Side-chain swaps in a minibinder for demethylmenaquinone methyltransferase

A leucine in a target loop meets both the helix and the strands of the starting minibinder. The target is demethylmenaquinone methyltransferase from Actinomycetes. All structures and binding effects here are computed, not measured.

Target: MTLPADTTPPDAEQPEPTRVREMFARVAPRYDLANRVMTLGQDRRWRKAIQEHAALPRDGRLLDLATGTGQIAFDALERCPSARIVAADLTSEMLDVARQRPGADRIEWRQLDARELPFDDASFDAVTHGYLLRYLTDDFVGALREQWRVLAPGGRLVALDSSPGKPGLVGRVAAGVTAYWPRLVGSVVAGNARDYEFLQQSTLAFLTPEAVLGRLEEAGFVECGHRSYMQGMLTLFWARKPLDA

Starting binder: GRREYTIVVPIDTKEERETVEELMEELAKEEGAVSTPNSVTFPLADGITVTITLFPINPVQAWVRTKIFVDEN

In silico complex, binder last:
Amino acid sequence: MTLPADTTPPDAEQPEPTRVREMFARVAPRYDLANRVMTLGQDRRWRKAIQEHAALPRDGRLLDLATGTGQIAFDALERCPSARIVAADLTSEMLDVARQRPGADRIEWRQLDARELPFDDASFDAVTHGYLLRYLTDDFVGALREQWRVLAPGGRLVALDSSPGKPGLVGRVAAGVTAYWPRLVGSVVAGNARDYEFLQQSTLAFLTPEAVLGRLEEAGFVECGHRSYMQGMLTLFWARKPLDA
Amino acid sequence: GRREYTIVVPIDTKEERETVEELMEELAKEEGAVSTPNSVTFPLADGITVTITLFPINPVQAWVRTKIFVDEN
């Protein structure tokens, strides 16, 4: 594929962390618009796909992990107003931001570590998360087994995360920044910009989609699949707890 | 001063392409926006102006360039 002569190569210099923080502070009053702009409108498509694959039934029970400012949870509430939603994040600062959004009283907010879920077996019909998998590298399969455990038989796991992209792709870092922007903005509003540094360090080292599927199967999931966006820089994964579990 | 940041992202599917085009139509309605057939410039925030330019390759594939201009007062 030959690019137009007037385009800049996607490997252009990444902004310095201090300058990124300053920019985030200026856009905070128009947070939703800034998110749409920086993801080129794609974030709605990604979250819509999460909801479609989660297939939360009427009165279904959803656990959203690493919820950040709660976008996936709020989307689920909009799509299924009768849903019973638990949205969790490791940091209380992110949850403080999420609790300030309209409709937050309809969601149960929990501070927890996604690697050890304080819920009974078979408590949820769906588990969702965005941008969590990259943080689970120390016991990746163990964390997936916890998600499997809290799902009811036939329940669904849906995860969205960055991936290393297709070999030879130009703009892999820029596409990763575009994909992860909503979490970065939420972190700045909560007073913590360290997620930006982690994103820069981890984006190129994360597991391939095929490796993630292997881990899902190892954890006990069936009907596992994936779909990629942004030329392989972002991947949606889905999996199901067996009906006979 | 004034700083400029440039991000170039490849678009490789019909759905991605349509989503960008819809976003640009929405942004063209922002107060102070100036648009051309393949670009839109608009004020995002105090001291921040953004230009999104679509560079079509074919009916599906394109490059999208986002320029962000930040006043450093």

Each variant alters the reference, the best binder so far, and its swaps carry forward only if it becomes the new reference.

Proline 43 to lysine, where the backbone hydrogen-bonds to target Arg30: good idea or bad? Neither, really; predicted binding holds steady. The bond survives, probably because it needs no particular side chain.

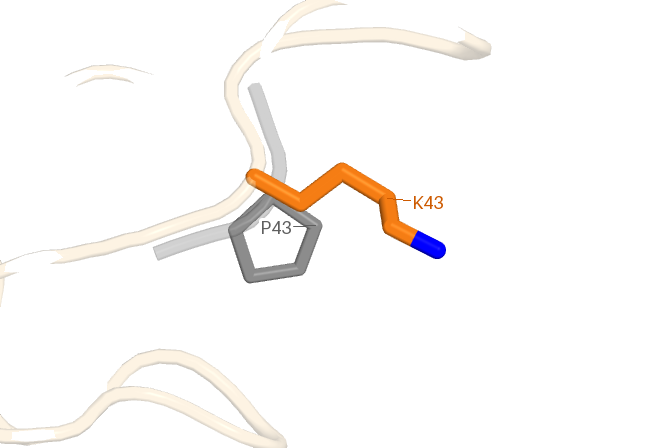
Proline 43 to lysine, with old side chain gray and new orange; target residues, blue elsewhere, are too distant to draw. These views use one predicted model apiece and draw its polar contacts as dashes; the text counts only contacts that most of the models share.

Isoleucine 48 to arginine, on a strand against target Arg26: keep or toss? Toss; predicted binding worsens sharply. No reliable pose emerges, perhaps because the arginines repel.

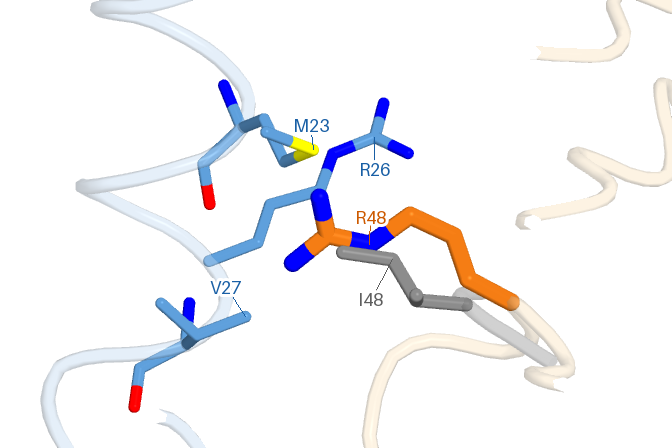
Isoleucine 48 to arginine, overlaid on the reference pose near target Met23, Arg26 and Val27.

Binder Phe42 touches target Val37, binder Leu44 covers target Val27, Leu33 and Ala34, and binder Val70 grazes target Arg26. Should swapping phenylalanine 42 to valine, leucine 44 to tryptophan and valine 70 to glutamate weaken binding? Yes, it is predicted to be far weaker. The binder cannot be placed confidently. Tryptophan may crowd the helical patch, but no swap is isolated.

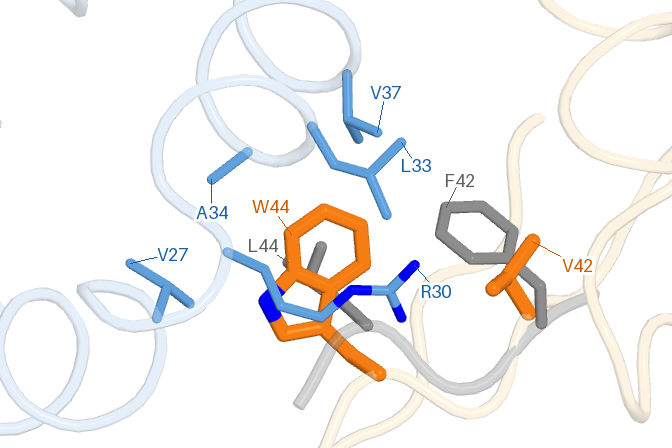
Leucine 44 to tryptophan and phenylalanine 42 to valine, overlaid near target Val27, Leu33 and Val37.

Is phenylalanine 55 to isoleucine, beside target Pro4, Asp6 and Thr7, a good idea or bad? Neither; expected affinity hardly moves. Those contacts vanish, suggesting they contribute little.

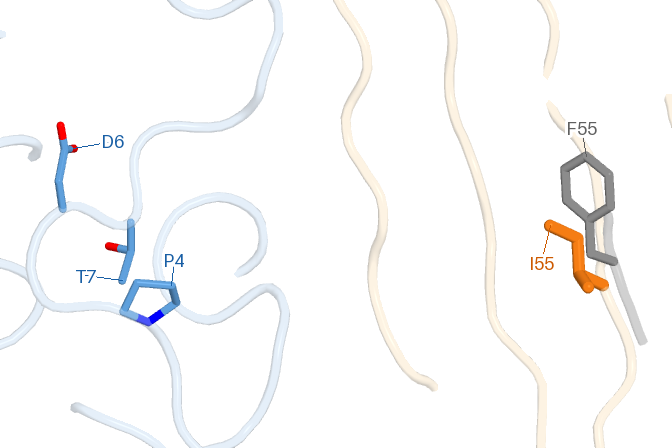
Phenylalanine 55 to isoleucine, near target Pro4, Asp6 and Thr7.

Binder Glu26 pairs with target Arg36, while target Val37 meets binder Phe42 and, faintly, Val50. Keep or toss glutamate 26 to glycine, phenylalanine 42 to methionine and valine 50 to alanine? Toss; modelled binding falls steeply. The salt bridge disappears and the methionine meets target Leu33 instead. Glycine may also loosen the binder's helix, though the causes cannot be separated.

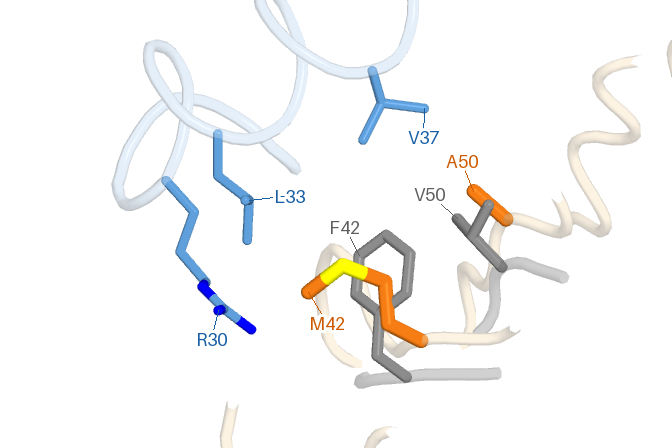
Phenylalanine 42 to methionine and valine 50 to alanine, near target Leu33 and Val37.

Binder Pro10, Phe42 and Glu72 meet target Gln231, Val37 and Arg19, respectively. Should proline 10 to threonine, phenylalanine 42 to alanine and glutamate 72 to glutamine hurt? Yes, predicted binding is worse. The pose shifts, and the threonine's backbone bonds to Gln231. Lost packing at 42 and the lost salt bridge at 72 may outweigh that.

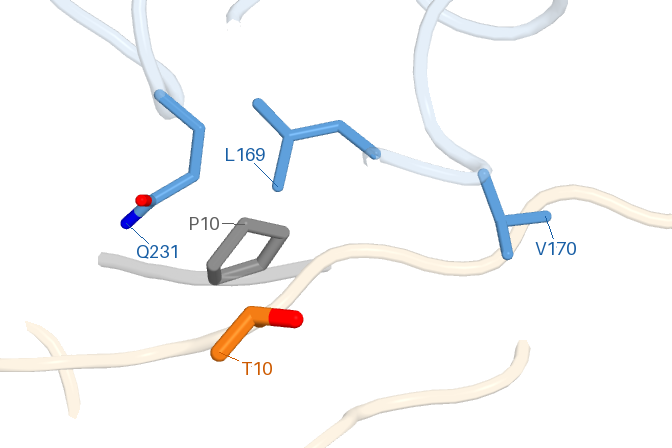
Proline 10 to threonine, near target Leu169, Val170 and Gln231.

Binder Pro10 rests on target Gln231, binder Ala28 lacks steady contact, and binder Gln61 brushes target Met1. Proline 10 to tyrosine, alanine 28 to serine and glutamine 61 to glutamate: good idea or bad? Neither; computed binding stays about level. A new backbone bond to Gln231 may offset binder Val9 leaving target Met230.

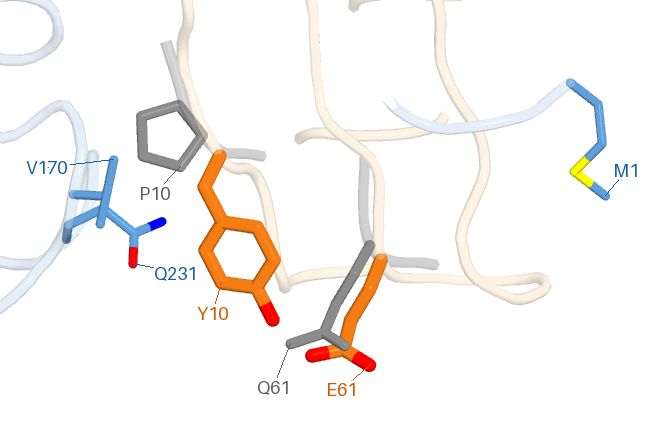
Proline 10 to tyrosine and glutamine 61 to glutamate, near target Met1, Val170 and Gln231.

Keep or toss alanine 62 to serine, at a strand position without steady target contact? Keep; predicted binding improves, making this the reference. The serine has no lasting contact either, so its effect seems indirect. Binder Val9 trades target Met230 for Ala174, binder Pro10 gains a backbone bond to target Gln231, and binder Asp12 forms a salt bridge with target Lys166.

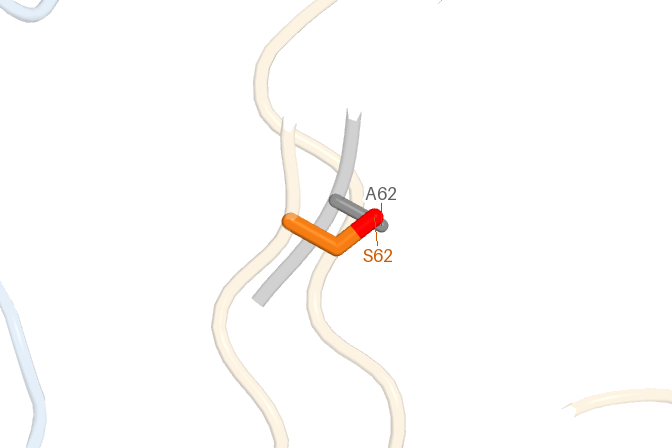
Alanine 62 to serine, with no target residue near enough to draw.

Binder Pro10 and Pro43 make backbone bonds to target Gln231 and Arg30, while binder Thr13 has no steady partner. Should proline 10 to phenylalanine, threonine 13 to asparagine and proline 43 to lysine weaken binding? No, this variant is expected to bind far better and becomes the reference. Both bonds persist, the phenylalanine reaches target Val170, and the asparagine grazes target Arg45. The ring's hydrophobic packing is a plausible cause, though untested alone.

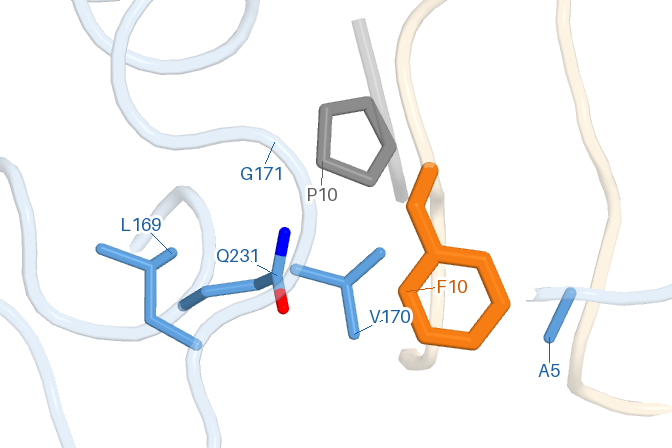
Proline 10 to phenylalanine, near target Leu169, Val170 and Gln231.

Glutamate 72 to tryptophan, in a loop position now without steady contact: good idea or bad? Bad; predicted binding drops sharply. The ring meets target Arg19, Glu22, Met23 and Arg26, but binder Phe10 loses its hold on target Val170 and Gln231, apparently a poor trade.

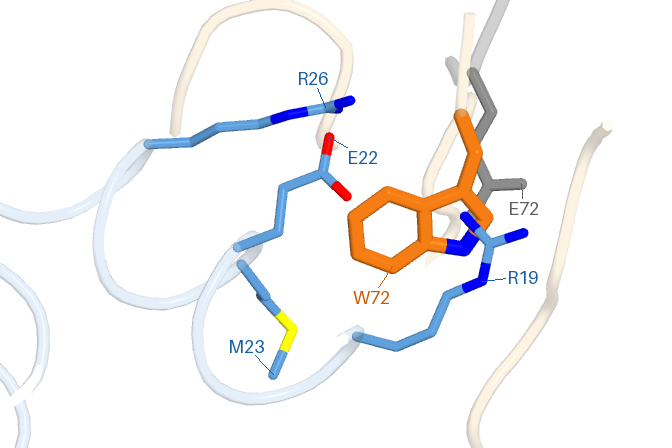
Glutamate 72 to tryptophan, near target Arg19, Glu22, Met23 and Arg26.

Leucine 44 to lysine, over target Val27, Leu33 and Ala34: keep or toss? Toss; modelled binding is much worse. The pose shifts and the lysine retains only Leu33, probably because burying charge against this nonpolar patch is costly.

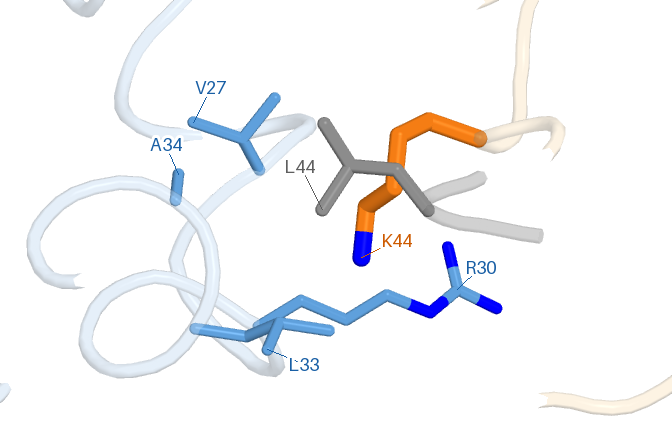
Leucine 44 to lysine, near target Val27, Leu33 and Ala34.

Should leucine 44 to glutamate, over the same patch, bind worse than the reference? Yes, far worse by prediction. The binder moves and the glutamate keeps only target Ala34. Both charges fare badly, suggesting a need for hydrophobic packing.

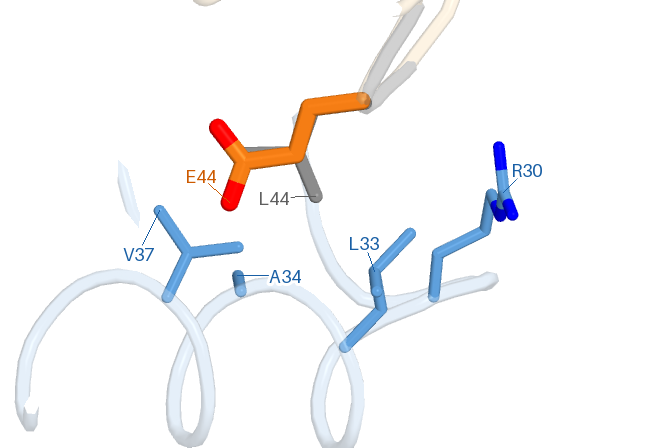
Leucine 44 to glutamate, with the reference overlaid on the new pose near target Leu33 and Ala34.

Binder Leu23 lies against target Arg36, Leu40 and Gly41, binder Glu26 pairs with target Arg36 and Arg44, and binder Thr66 skims Leu40. Leucine 23 to aspartate, glutamate 26 to threonine and threonine 66 to isoleucine: good idea or bad? Bad; expected affinity plunges. No dependable pose remains, possibly because the helix gives up both packing and salt bridges.

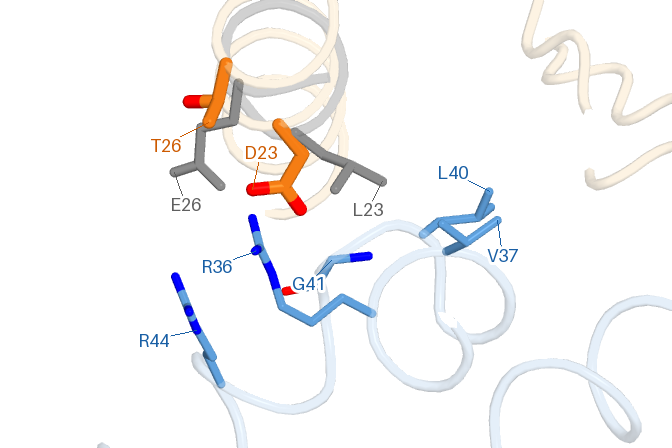
Leucine 23 to aspartate and glutamate 26 to threonine, overlaid near target Arg36, Leu40 and Arg44.

Keep or toss tryptophan 63 to tyrosine, against target Leu3 and Val170? Toss; predicted binding suffers greatly. The tyrosine meets target Pro4 instead, and binder Phe10 also leaves Val170, suggesting that the larger ring supports this hydrophobic cluster.

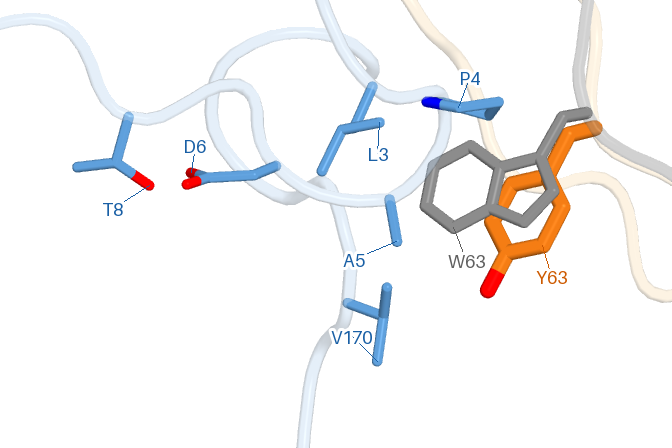
Tryptophan 63 to tyrosine, near target Leu3, Pro4 and Val170.

Should aspartate 12 to threonine, at the salt bridge with target Lys166, weaken binding? Yes, computed binding is far weaker. The threonine hydrogen-bonds to target Gln231, while binder Val9 and Phe10 leave target Ala174 and Val170. The charge pair may keep their strand in place.

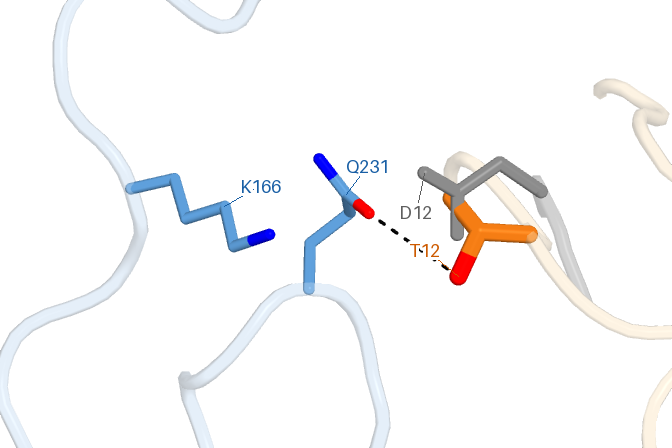
Aspartate 12 to threonine, near target Lys166 and Gln231.

Binder Val9 touches target Leu40 and Ala174, binder Phe10 holds target Val170 and Gln231, and binder Glu30 pairs with target Arg30. Valine 9 to alanine, phenylalanine 10 to tyrosine and glutamate 30 to leucine: good idea or bad? Bad; predicted binding drops heavily. The new residues only graze the target, and binder Asp12 loses its salt bridge. Any of these losses could contribute.

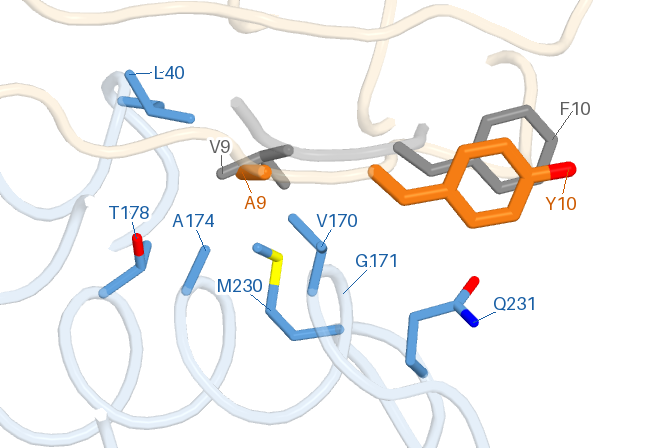
Phenylalanine 10 to tyrosine and valine 9 to alanine, near target Leu40, Val170 and Ala174.

Binder Ile11 brushes target Met230, binder Glu16 hydrogen-bonds to target Gln42 and Met230, and binder Ile48 leans on target Arg26. Keep or toss isoleucine 11 to valine, glutamate 16 to isoleucine and isoleucine 48 to asparagine? Toss; expected binding is much worse. The pose is uncertain, but isoleucine's inability to replace glutamate's bond to the Met230 backbone may contribute.

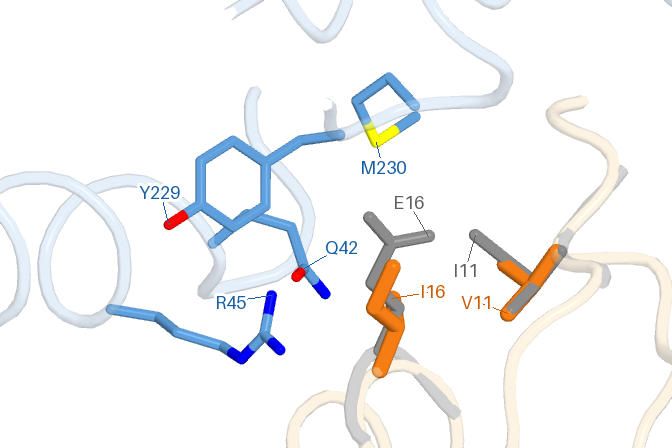
Glutamate 16 to isoleucine and isoleucine 11 to valine, overlaid near target Gln42 and Met230.

Should valine 9 to leucine, against target Leu40 and Ala174, weaken binding? No, the prediction is about the same. The leucine also reaches target Ala175, Thr178 and Met230, while binder Lys43 loses its backbone bond to target Arg30, perhaps cancelling the gain.

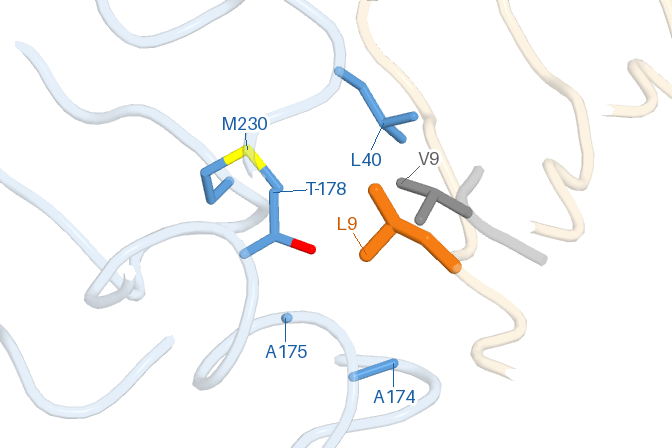
Valine 9 to leucine, near target Leu40, Ala174 and Thr178.

The best design carries alanine 62 to serine, proline 10 to phenylalanine, threonine 13 to asparagine and proline 43 to lysine, and is predicted to bind far better than the start.

Final binder: GRREYTIVVFIDNKEERETVEELMEELAKEEGAVSTPNSVTFKLADGITVTITLFPINPVQSWVRTKIFVDEN

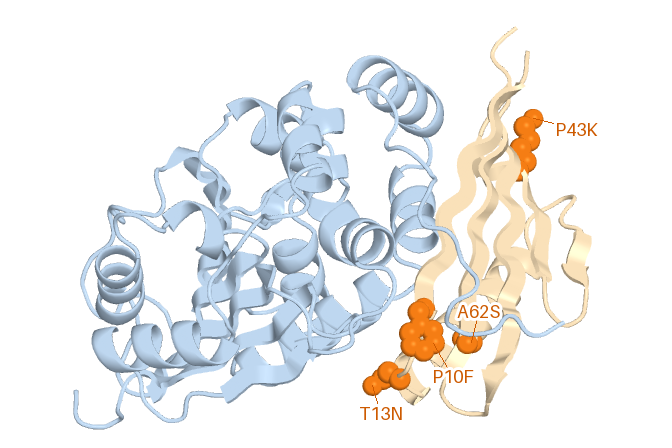
The final complex, with target pale blue, binder pale orange and changed side chains as orange spheres.

The predictions favor hydrophobic side chains on this target's nonpolar patches: binder Leu44 over target Val27, Leu33 and Ala34, binder Phe10 and Trp63 around target Val170, and valine or leucine at binder position 9 against target Leu40. They also favor binder Asp12 opposite target Lys166, binder Ile48 against target Arg26 and, apparently indirectly, binder Ser62. Evidence for the binder's nonpolar Leu23 and Phe42 and acidic Glu16, Glu26 and Glu30 comes only from combined swaps.

In the binder, the predictions disfavor either charge at 44, arginine at 48, a smaller ring at 63 and tryptophan at 72, where added packing comes with losses elsewhere in the interface.